# Nanobody mutations against a bacterial DUF2190 family protein

The target is a bacterial DUF2190 family protein.

Target sequence: MIDLKNQLDVVQSLAPAARNASANGTGVDTVNYNGVMAVAECGALTDGTHTPVLQESDDNSVFSPVAAGQLVGAFAPLATNTVQRVGYAGTKRYLRLALTVAGATTGAVTSGVIVGGALRKAP

Starting nanobody, numbered sequentially along the chain: EVQLVESGGGLVQPGGSLTLSCAASGFNSIINIMAWYRQAPGKKRELVAFIVGDDYRYYMDSVKGRFTISRDNAKNSVYLQMNSLRAEDTAVYYCAAISISTLAFSWGQGTLVTVSS

Modelled complex:
């Protein structure tokens, strides 16, 4: 039985951190959600290209990037003090945010969450 | 600390309209998600609508087509336009703000909406 008082879950995947290398976030079990999206945020960015990637999995162990046809929207390289989001139109149980980092010495402060619950898009 | 102040509640007849406003202050970080919840007497608080950034909007099924959420990014304010109000929309409406970098949820004090003849 889903608790109706908390119909919007915000679950950490990429913990807030300064990053100068690629990283994988924590897998999030979405079995109880009607809809899911991913939200990535960048604070201070000093150098490098930092691109979020939404990844999916059946077993919370082997993750693959979600195909563009299964995303609503697209992630682009992050910029200082910005937020980006994509919706998930796939069917896998587990999702995580990963970060692909290129050309960073100092890097950027980044974070990301999976948002789940009664998420429905306009037609 | 983040403070949220709701306004615009009141008494309205069925079929009427109200606009709720929520002004956010005291922020040191970007607020990524803003939402409206409501709690009717004797019922659990329920999500009504939310907005992520300035372009993604969600509505619960019972209000879809009647309610519109909007946001003024310059003021960190969120609005709920409520049209075609029904008796079952009677509730205290709460504004919420979520920062994804801290996972903080901040709540307002609520504003009462009463729909009755």
């Amino acid at each position: 039985m889903i608790d109706l008082k908390n119909q919007l879950d915000v679950v950490q995947s990429l913990a807030p951190a300064a990053r100068n290398a690629s990283a994988n976030g924590t897998g999030v079990d979405t079995v109880n959600y009607n809809g899911v999206m991913a939200v990535a945020e960048c604070g201070a960015l000093t150098d490098g290209t930092h691109t979020p990637v939404l990844q999916e999995s059946d077993d919370n162990s082997v993750f693959s990037p979600v195909a563009a046809g299964q995303l609503v929207g697209a992630f682009a390289p992050l910029a200082t003090n910005t937020v980006q989001r994509v919706g998930y139109a796939g069917t896998k149980r587990y999702l995580r945010l990963a970060l692909t980092v290129a050309g960073a010495t100092t890097g950027a402060v980044t974070s990301g969450v999976i948002v789940g619950g009664a998420l429905r898009k306009a037609p | 600390e983040v403070q949220l102040v709701e306004s615009g509640g009141g008494l309205v007849q069925p079929g009427g309209s109200l606009t709720l406003s929520c002004a956010a202050s005291g922020f040191n970080s970007i607020i990524n998600i803003m939402a409206w919840y409501r709690q009717a007497p004797g019922k659990k608080r329920e999500l009504v609508a939310f907005i992520v950034g300035d372009d993604y909007r969600y509505y619960m099924d019972s209000v879809k087509g009647r309610f519109t959420i909007s946001r003024d990014n310059a003021k960190n304010s969120v609005y709920l336009q409520m049209n075609s109000l029904r008796a079952e929309d009677t509730a205290v409406y709460y504004c919420a703000a979520i920062s994804i970098s801290t996972l903080a949820f901040s709540w307002g004090q609520g504003t009462l909406v009463t729909v009755s003849s």

All structures and binding effects here are computed, not measured, and may be mistaken.

## The CDR loops and the target's strands

Q: What happens when the binder changes from I to L at position 100, in CDR3?

A: Computed binding goes down. I100 rests against target V39, E41 and V113, whereas the L100 variant cannot be placed reliably. The two side chains are equal in size, so branching probably matters. The starting design remains the template, the best design so far, on which each trial builds.

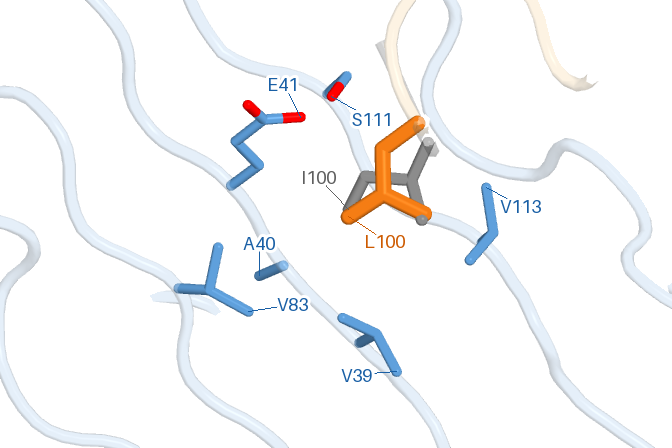
I to L at position 100, with the old side chain gray, the new one orange and target residues, including V39, E41 and V113, blue. Here and below, any dashes link polar atoms that lie close in one sampled model; the description keeps to bonds found in a majority of the models.

Q: What about N to S at position 32 together with Y to K at position 56?

A: Predicted binding is greatly reduced. Binder N32 only grazes target E41 and V83, while Y56 lies against target M37 and R85. The variant has no dependable pose. Replacing a ring with a positive charge beside R85 may be the problem, but this trial cannot separate the two mutations.

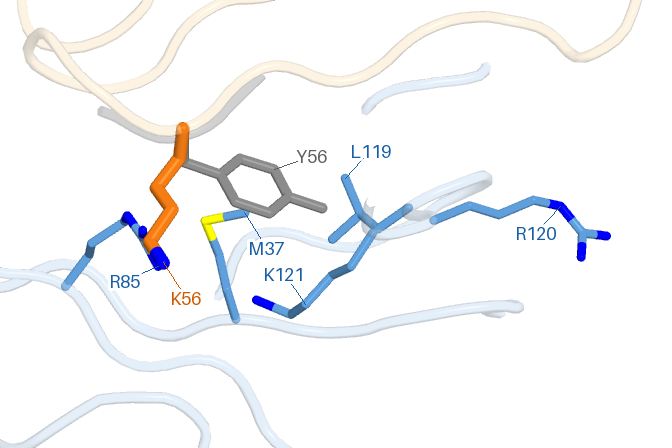
Y to K at position 56, overlaid on the template's pose near target M37 and R85.

Q: How does the binder fare with I to Q at position 33 and V to L at position 52?

A: It comes out far behind in the prediction. Binder I33 lightly touches target L8, V10 and V115, and V52 meets target M37 and V39. With both mutated, the pose is uncertain. A polar amide may suit this hydrophobic surface poorly, or the larger leucine may crowd it.

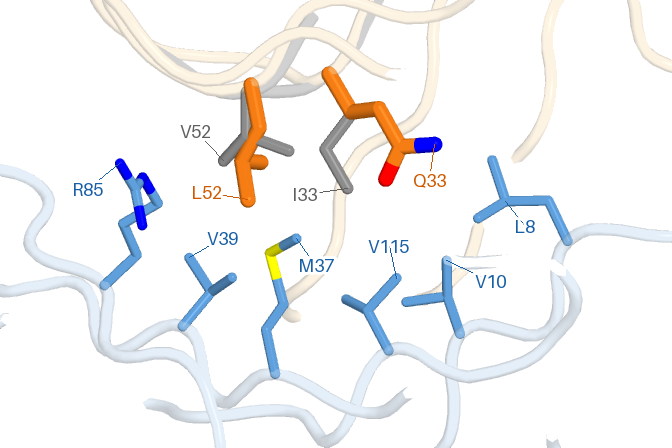
I to Q at position 33 and V to L at position 52, overlaid on the template's pose near target V10, M37, V39 and V115.

Q: What does F to N at position 105 do?

A: Computed binding drops sharply. Binder F105 only brushes target L8, which hardly explains why the variant lacks a reliable pose. The ring may help hold CDR3 in shape.

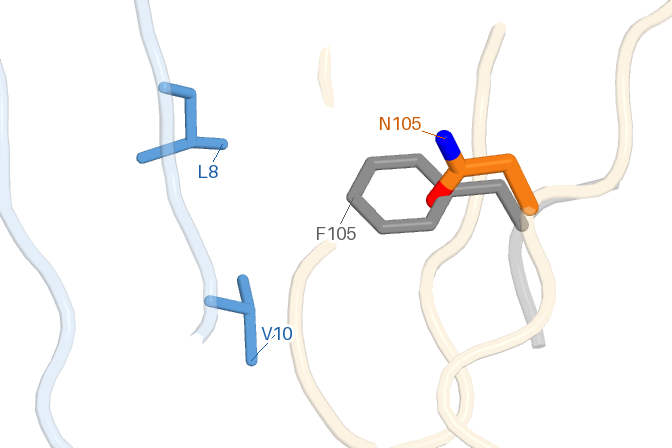
F to N at position 105, overlaid on the template's pose beside target L8 and V10.

Q: What if I to F at position 31 accompanies I to L at position 100?

A: This variant is expected to be a much stronger binder, and it becomes the template. Binder I31 has no lasting contact, but F31 reaches target E41, N81 and V83. L100 sits against target V39 and V83, where I100 meets V39, E41 and V113, and binder L103 gains target V11. Since L100 alone lowers predicted binding, the gain points to F31, whose broad ring probably covers more of the strands.

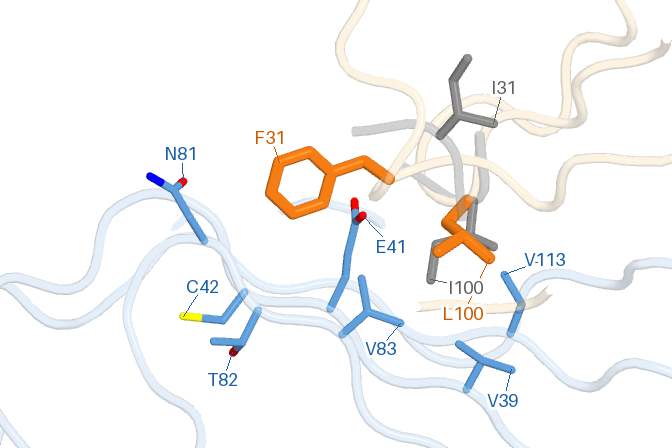
I to F at position 31 and I to L at position 100, with target V39, E41, N81, V83 and V113.

## CDR2 and neighbouring CDR1

Q: What follows from Y to H at position 58?

A: Predicted binding is improved, and H58 joins the template. Binder Y58 contacts target A118 and L119 and hydrogen-bonds to the A118 backbone. The smaller H58 keeps only the L119 contact, so the contacts do not explain the gain.

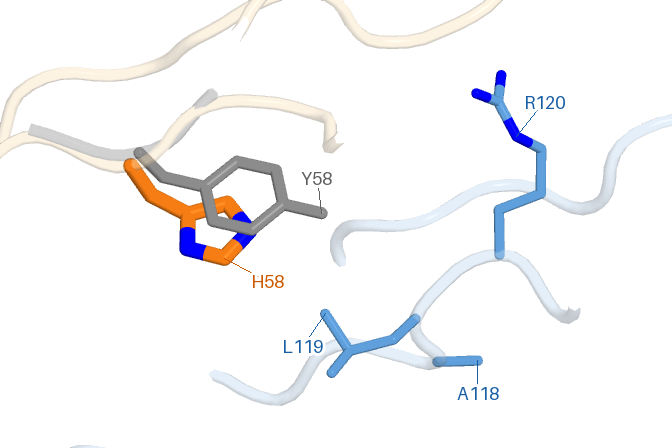
Y to H at position 58, with target A118, L119 and R120.

Q: How does G to S at position 53 compare?

A: It falls far behind in the prediction. Binder G53 just reaches target V83, and with serine no clear pose emerges. There may be no room for a side chain, or the loop may need a backbone shape that favors glycine.

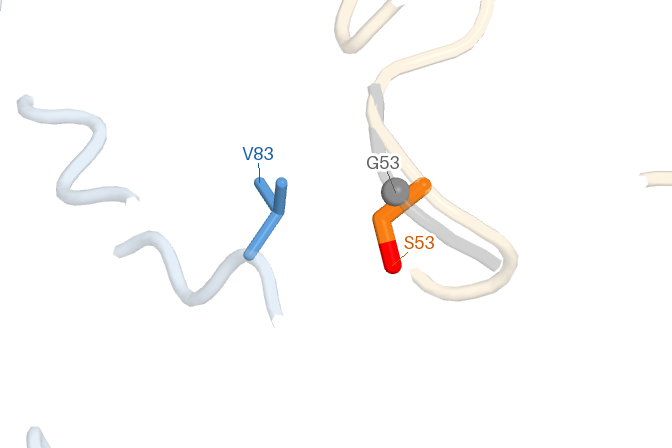
G to S at position 53, overlaid on the template's pose beside target V83.

Q: What is the effect of F to I at position 31?

A: Computed binding goes down steeply. The ring that covers target E41, N81 and V83 is gone, and the binder's placement becomes uncertain. This trial isolates F31 and supports the inference that isoleucine is too small to span that patch.

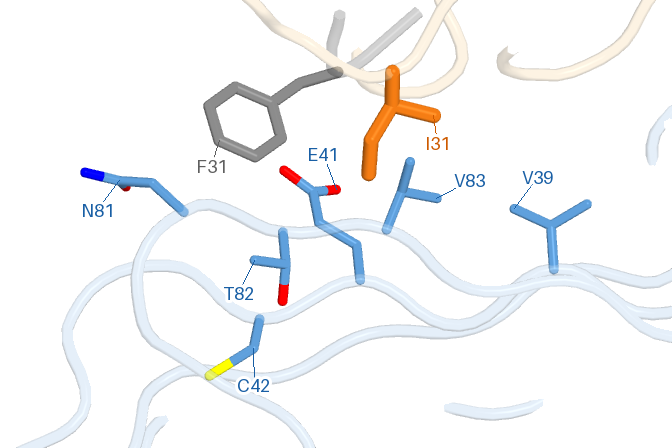
F to I at position 31, with target E41, N81 and V83.

Q: And Y to M at position 56?

A: A much weaker binder is expected. M56 keeps the tyrosine's partners, target M37 and R85, and adds V86, but the pose shifts. A flexible chain probably cannot replace a flat ring lying against arginine, even when it reaches another neighbour.

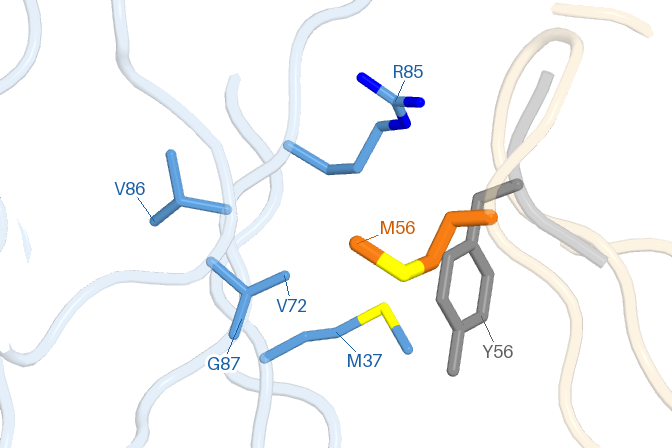
Y to M at position 56, with target M37, R85 and V86.

Q: What comes of pairing Y to D at position 56 with L to I at position 100?

A: Predicted binding is heavily reduced. In the template, Y56 meets target M37 and R85, and L100 meets target V39, E41 and V83. The variant has no trustworthy pose. Losing the ring is a plausible cause, though either mutation could contribute.

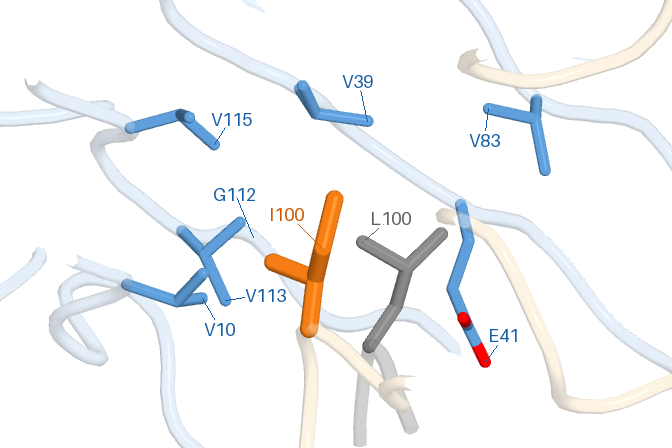
L to I at position 100, overlaid on the template's pose near target V39, E41 and V83.

## CDR3 beside target V10 to Q12

Q: What does L to V at position 103 bring?

A: The variant comes out ahead in the prediction, and V103 is carried into the template. Binder L103 touches target V10, V11 and Q12, while V103 keeps V10 and Q12. The shorter side chain may sit more comfortably against this strand, although the contacts alone do not show why.

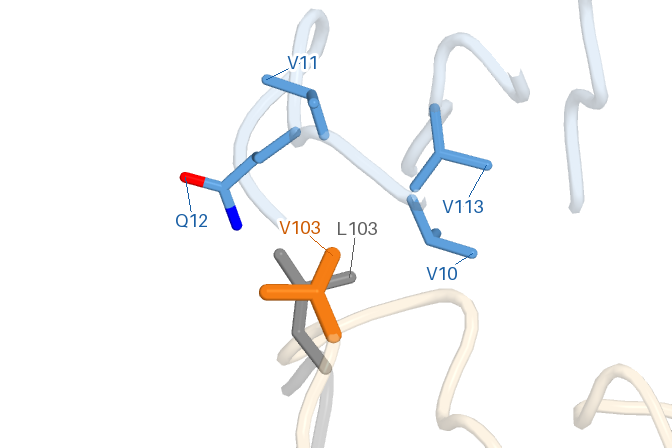
L to V at position 103, with target V10, V11, Q12 and V113.

## The CDR2 face

Q: What happens with D to Y at position 55 plus Y to F at position 56?

A: Computed binding falls a long way. Binder D55 has no consistent partner in this template, and Y56 rests on target M37 and R85. The variant cannot be placed with confidence. Phenylalanine preserves the ring, so the cause may be the missing hydroxyl, the added bulk or lost charge at 55, or a combination.

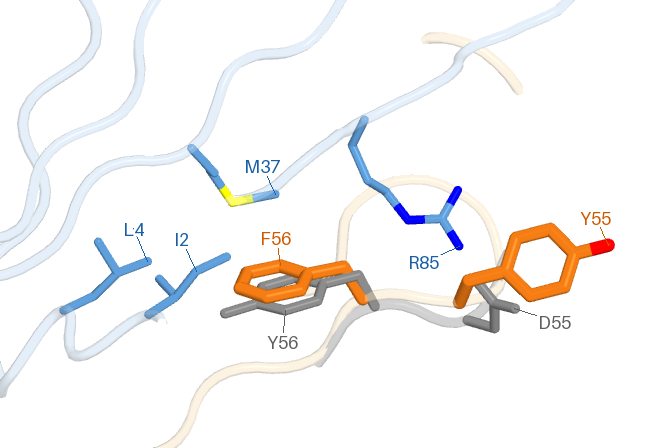
D to Y at position 55 and Y to F at position 56, overlaid on the template's pose near target I2, L4, M37 and R85.

Q: How about V to Q at position 52 with L to M at position 100?

A: The pair is expected to make a far weaker binder. Binder V52 contacts target V39 and R85, and L100 contacts target V39, E41 and V83. No settled pose remains after the mutations. Both replacements are more flexible and glutamine is polar, which may spoil the fit around V39, but their separate effects are unknown.

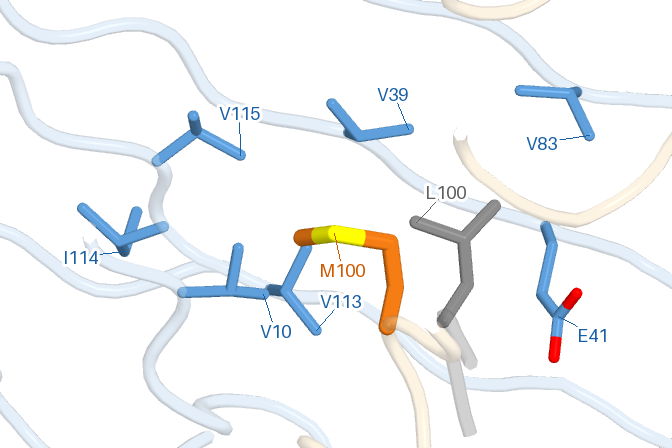
L to M at position 100, overlaid on the template's pose near target V39, E41 and V83.

Q: Where does F to L at position 50 leave the design?

A: It lands far behind the template in the prediction. Binder F50 presses against target L8, and the L50 variant has no reliable placement. Leucine is also hydrophobic, so the ring's size or flatness probably counts.

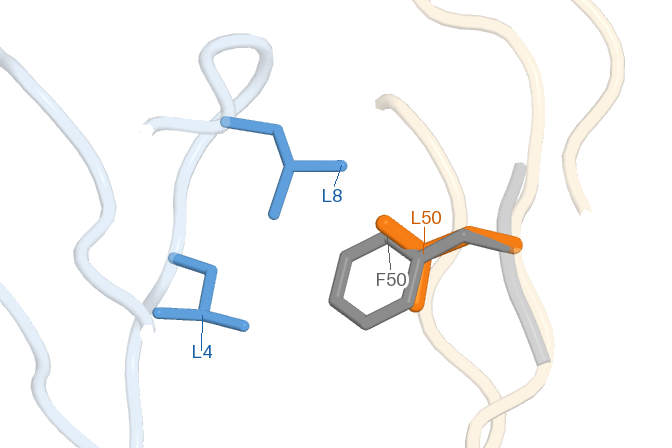
F to L at position 50, overlaid on the template's pose beside target L4 and L8.

Q: What does Y to D at position 56 do alone?

A: Predicted binding is greatly reduced. The ring against target M37 and R85 is lost, and the pose is uncertain. Aspartate could in principle pair with R85, but it offers M37 little hydrophobic surface. This mutation is enough to account for the earlier loss when it accompanies L to I at position 100.

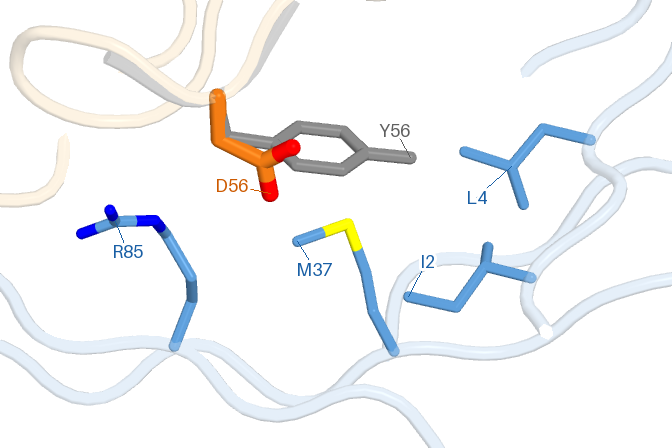
Y to D at position 56, overlaid on the template's pose near target M37 and R85.

## CDR1 and CDR3 along target V10 to P16

Q: What is the result of I to T at position 33?

A: Computed binding goes down sharply. Binder I33 now nestles against target V10 and V115, while the T33 variant finds no clear pose. Threonine is smaller and more polar, so it probably covers these valines poorly. The earlier variant containing Q33 fits the same preference for a hydrophobic side chain.

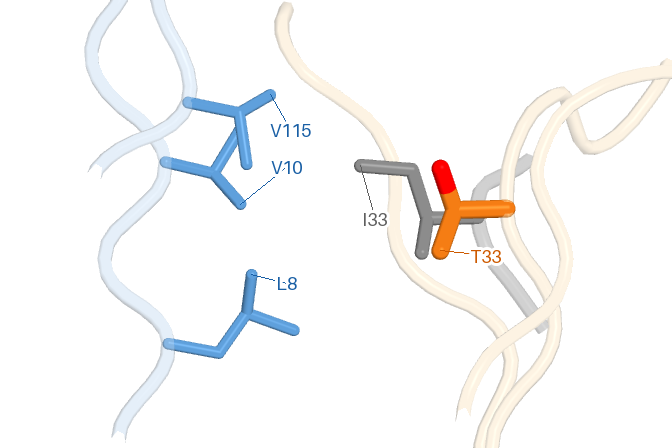
I to T at position 33, overlaid on the template's pose near target L8, V10 and V115.

Q: How does the design respond to S to G at position 101?

A: It is expected to be a much weaker binder. S101 hydrogen-bonds through its backbone to target Q12 and touches target P16, but the G101 variant's placement is unclear. Glycine retains those backbone groups, so a looser loop or the lost side chain is the likelier cause.

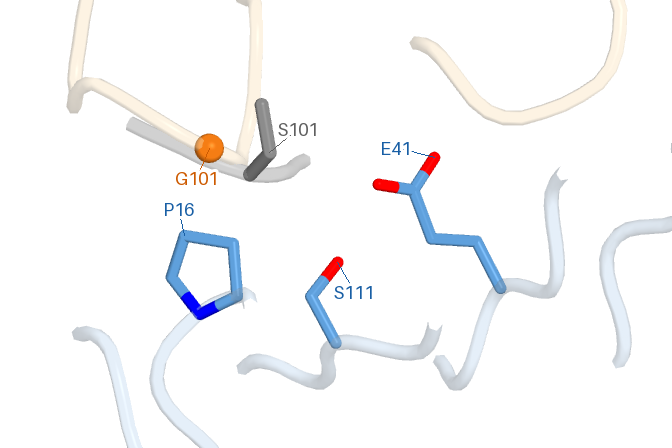
S to G at position 101, overlaid on the template's pose near target P16, E41 and S111.

## The whole interface

The best design carries I to F at position 31, Y to H at position 58, I to L at position 100 and L to V at position 103. It comes out far ahead of the start in the prediction, with a confidently modelled interface.

Final sequence: EVQLVESGGGLVQPGGSLTLSCAASGFNSIFNIMAWYRQAPGKKRELVAFIVGDDYRHYMDSVKGRFTISRDNAKNSVYLQMNSLRAEDTAVYYCAAISLSTVAFSWGQGTLVTVSS

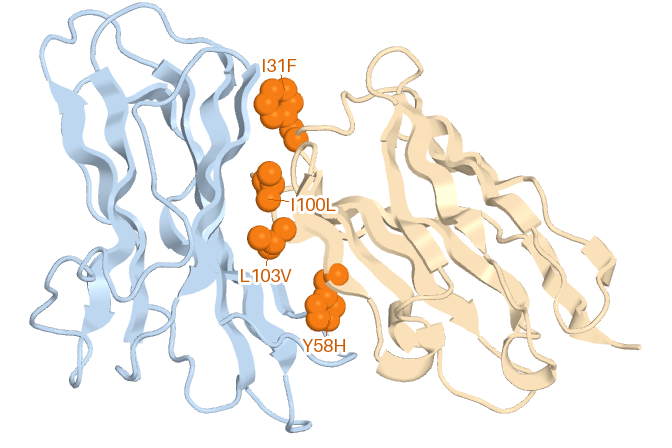
The final complex, with the target pale blue, the binder pale orange and side chains that differ from the start as orange spheres.

The predictions favor closely fitted hydrophobic side chains over the target's valine-rich strands, flanked by aromatic rings. Single mutations support rings at binder F31 (against target E41, N81 and V83), F50 (against L8) and Y56 (against M37 and R85), and at F105 despite its light contact.

Aliphatic side chains cover the valines: binder I33 on target V10 and V115, V52 on V39, L100 on V39 and V83, and the compact V103 on V10. The evidence for V52 comes only from paired mutations, and L100 is never shown to outperform isoleucine. Binder L47 and I98 touch target Q7 and V10, respectively, but are untested.

Elsewhere in the binder, the predictions favor histidine over tyrosine at 58, glycine at 53, and serine at 101 beside target Q12 and P16. They argue against polar residues at 33, replacing the rings at 31, 50, 56 or 105 with nonaromatic side chains, and assuming that more contacts make a better design.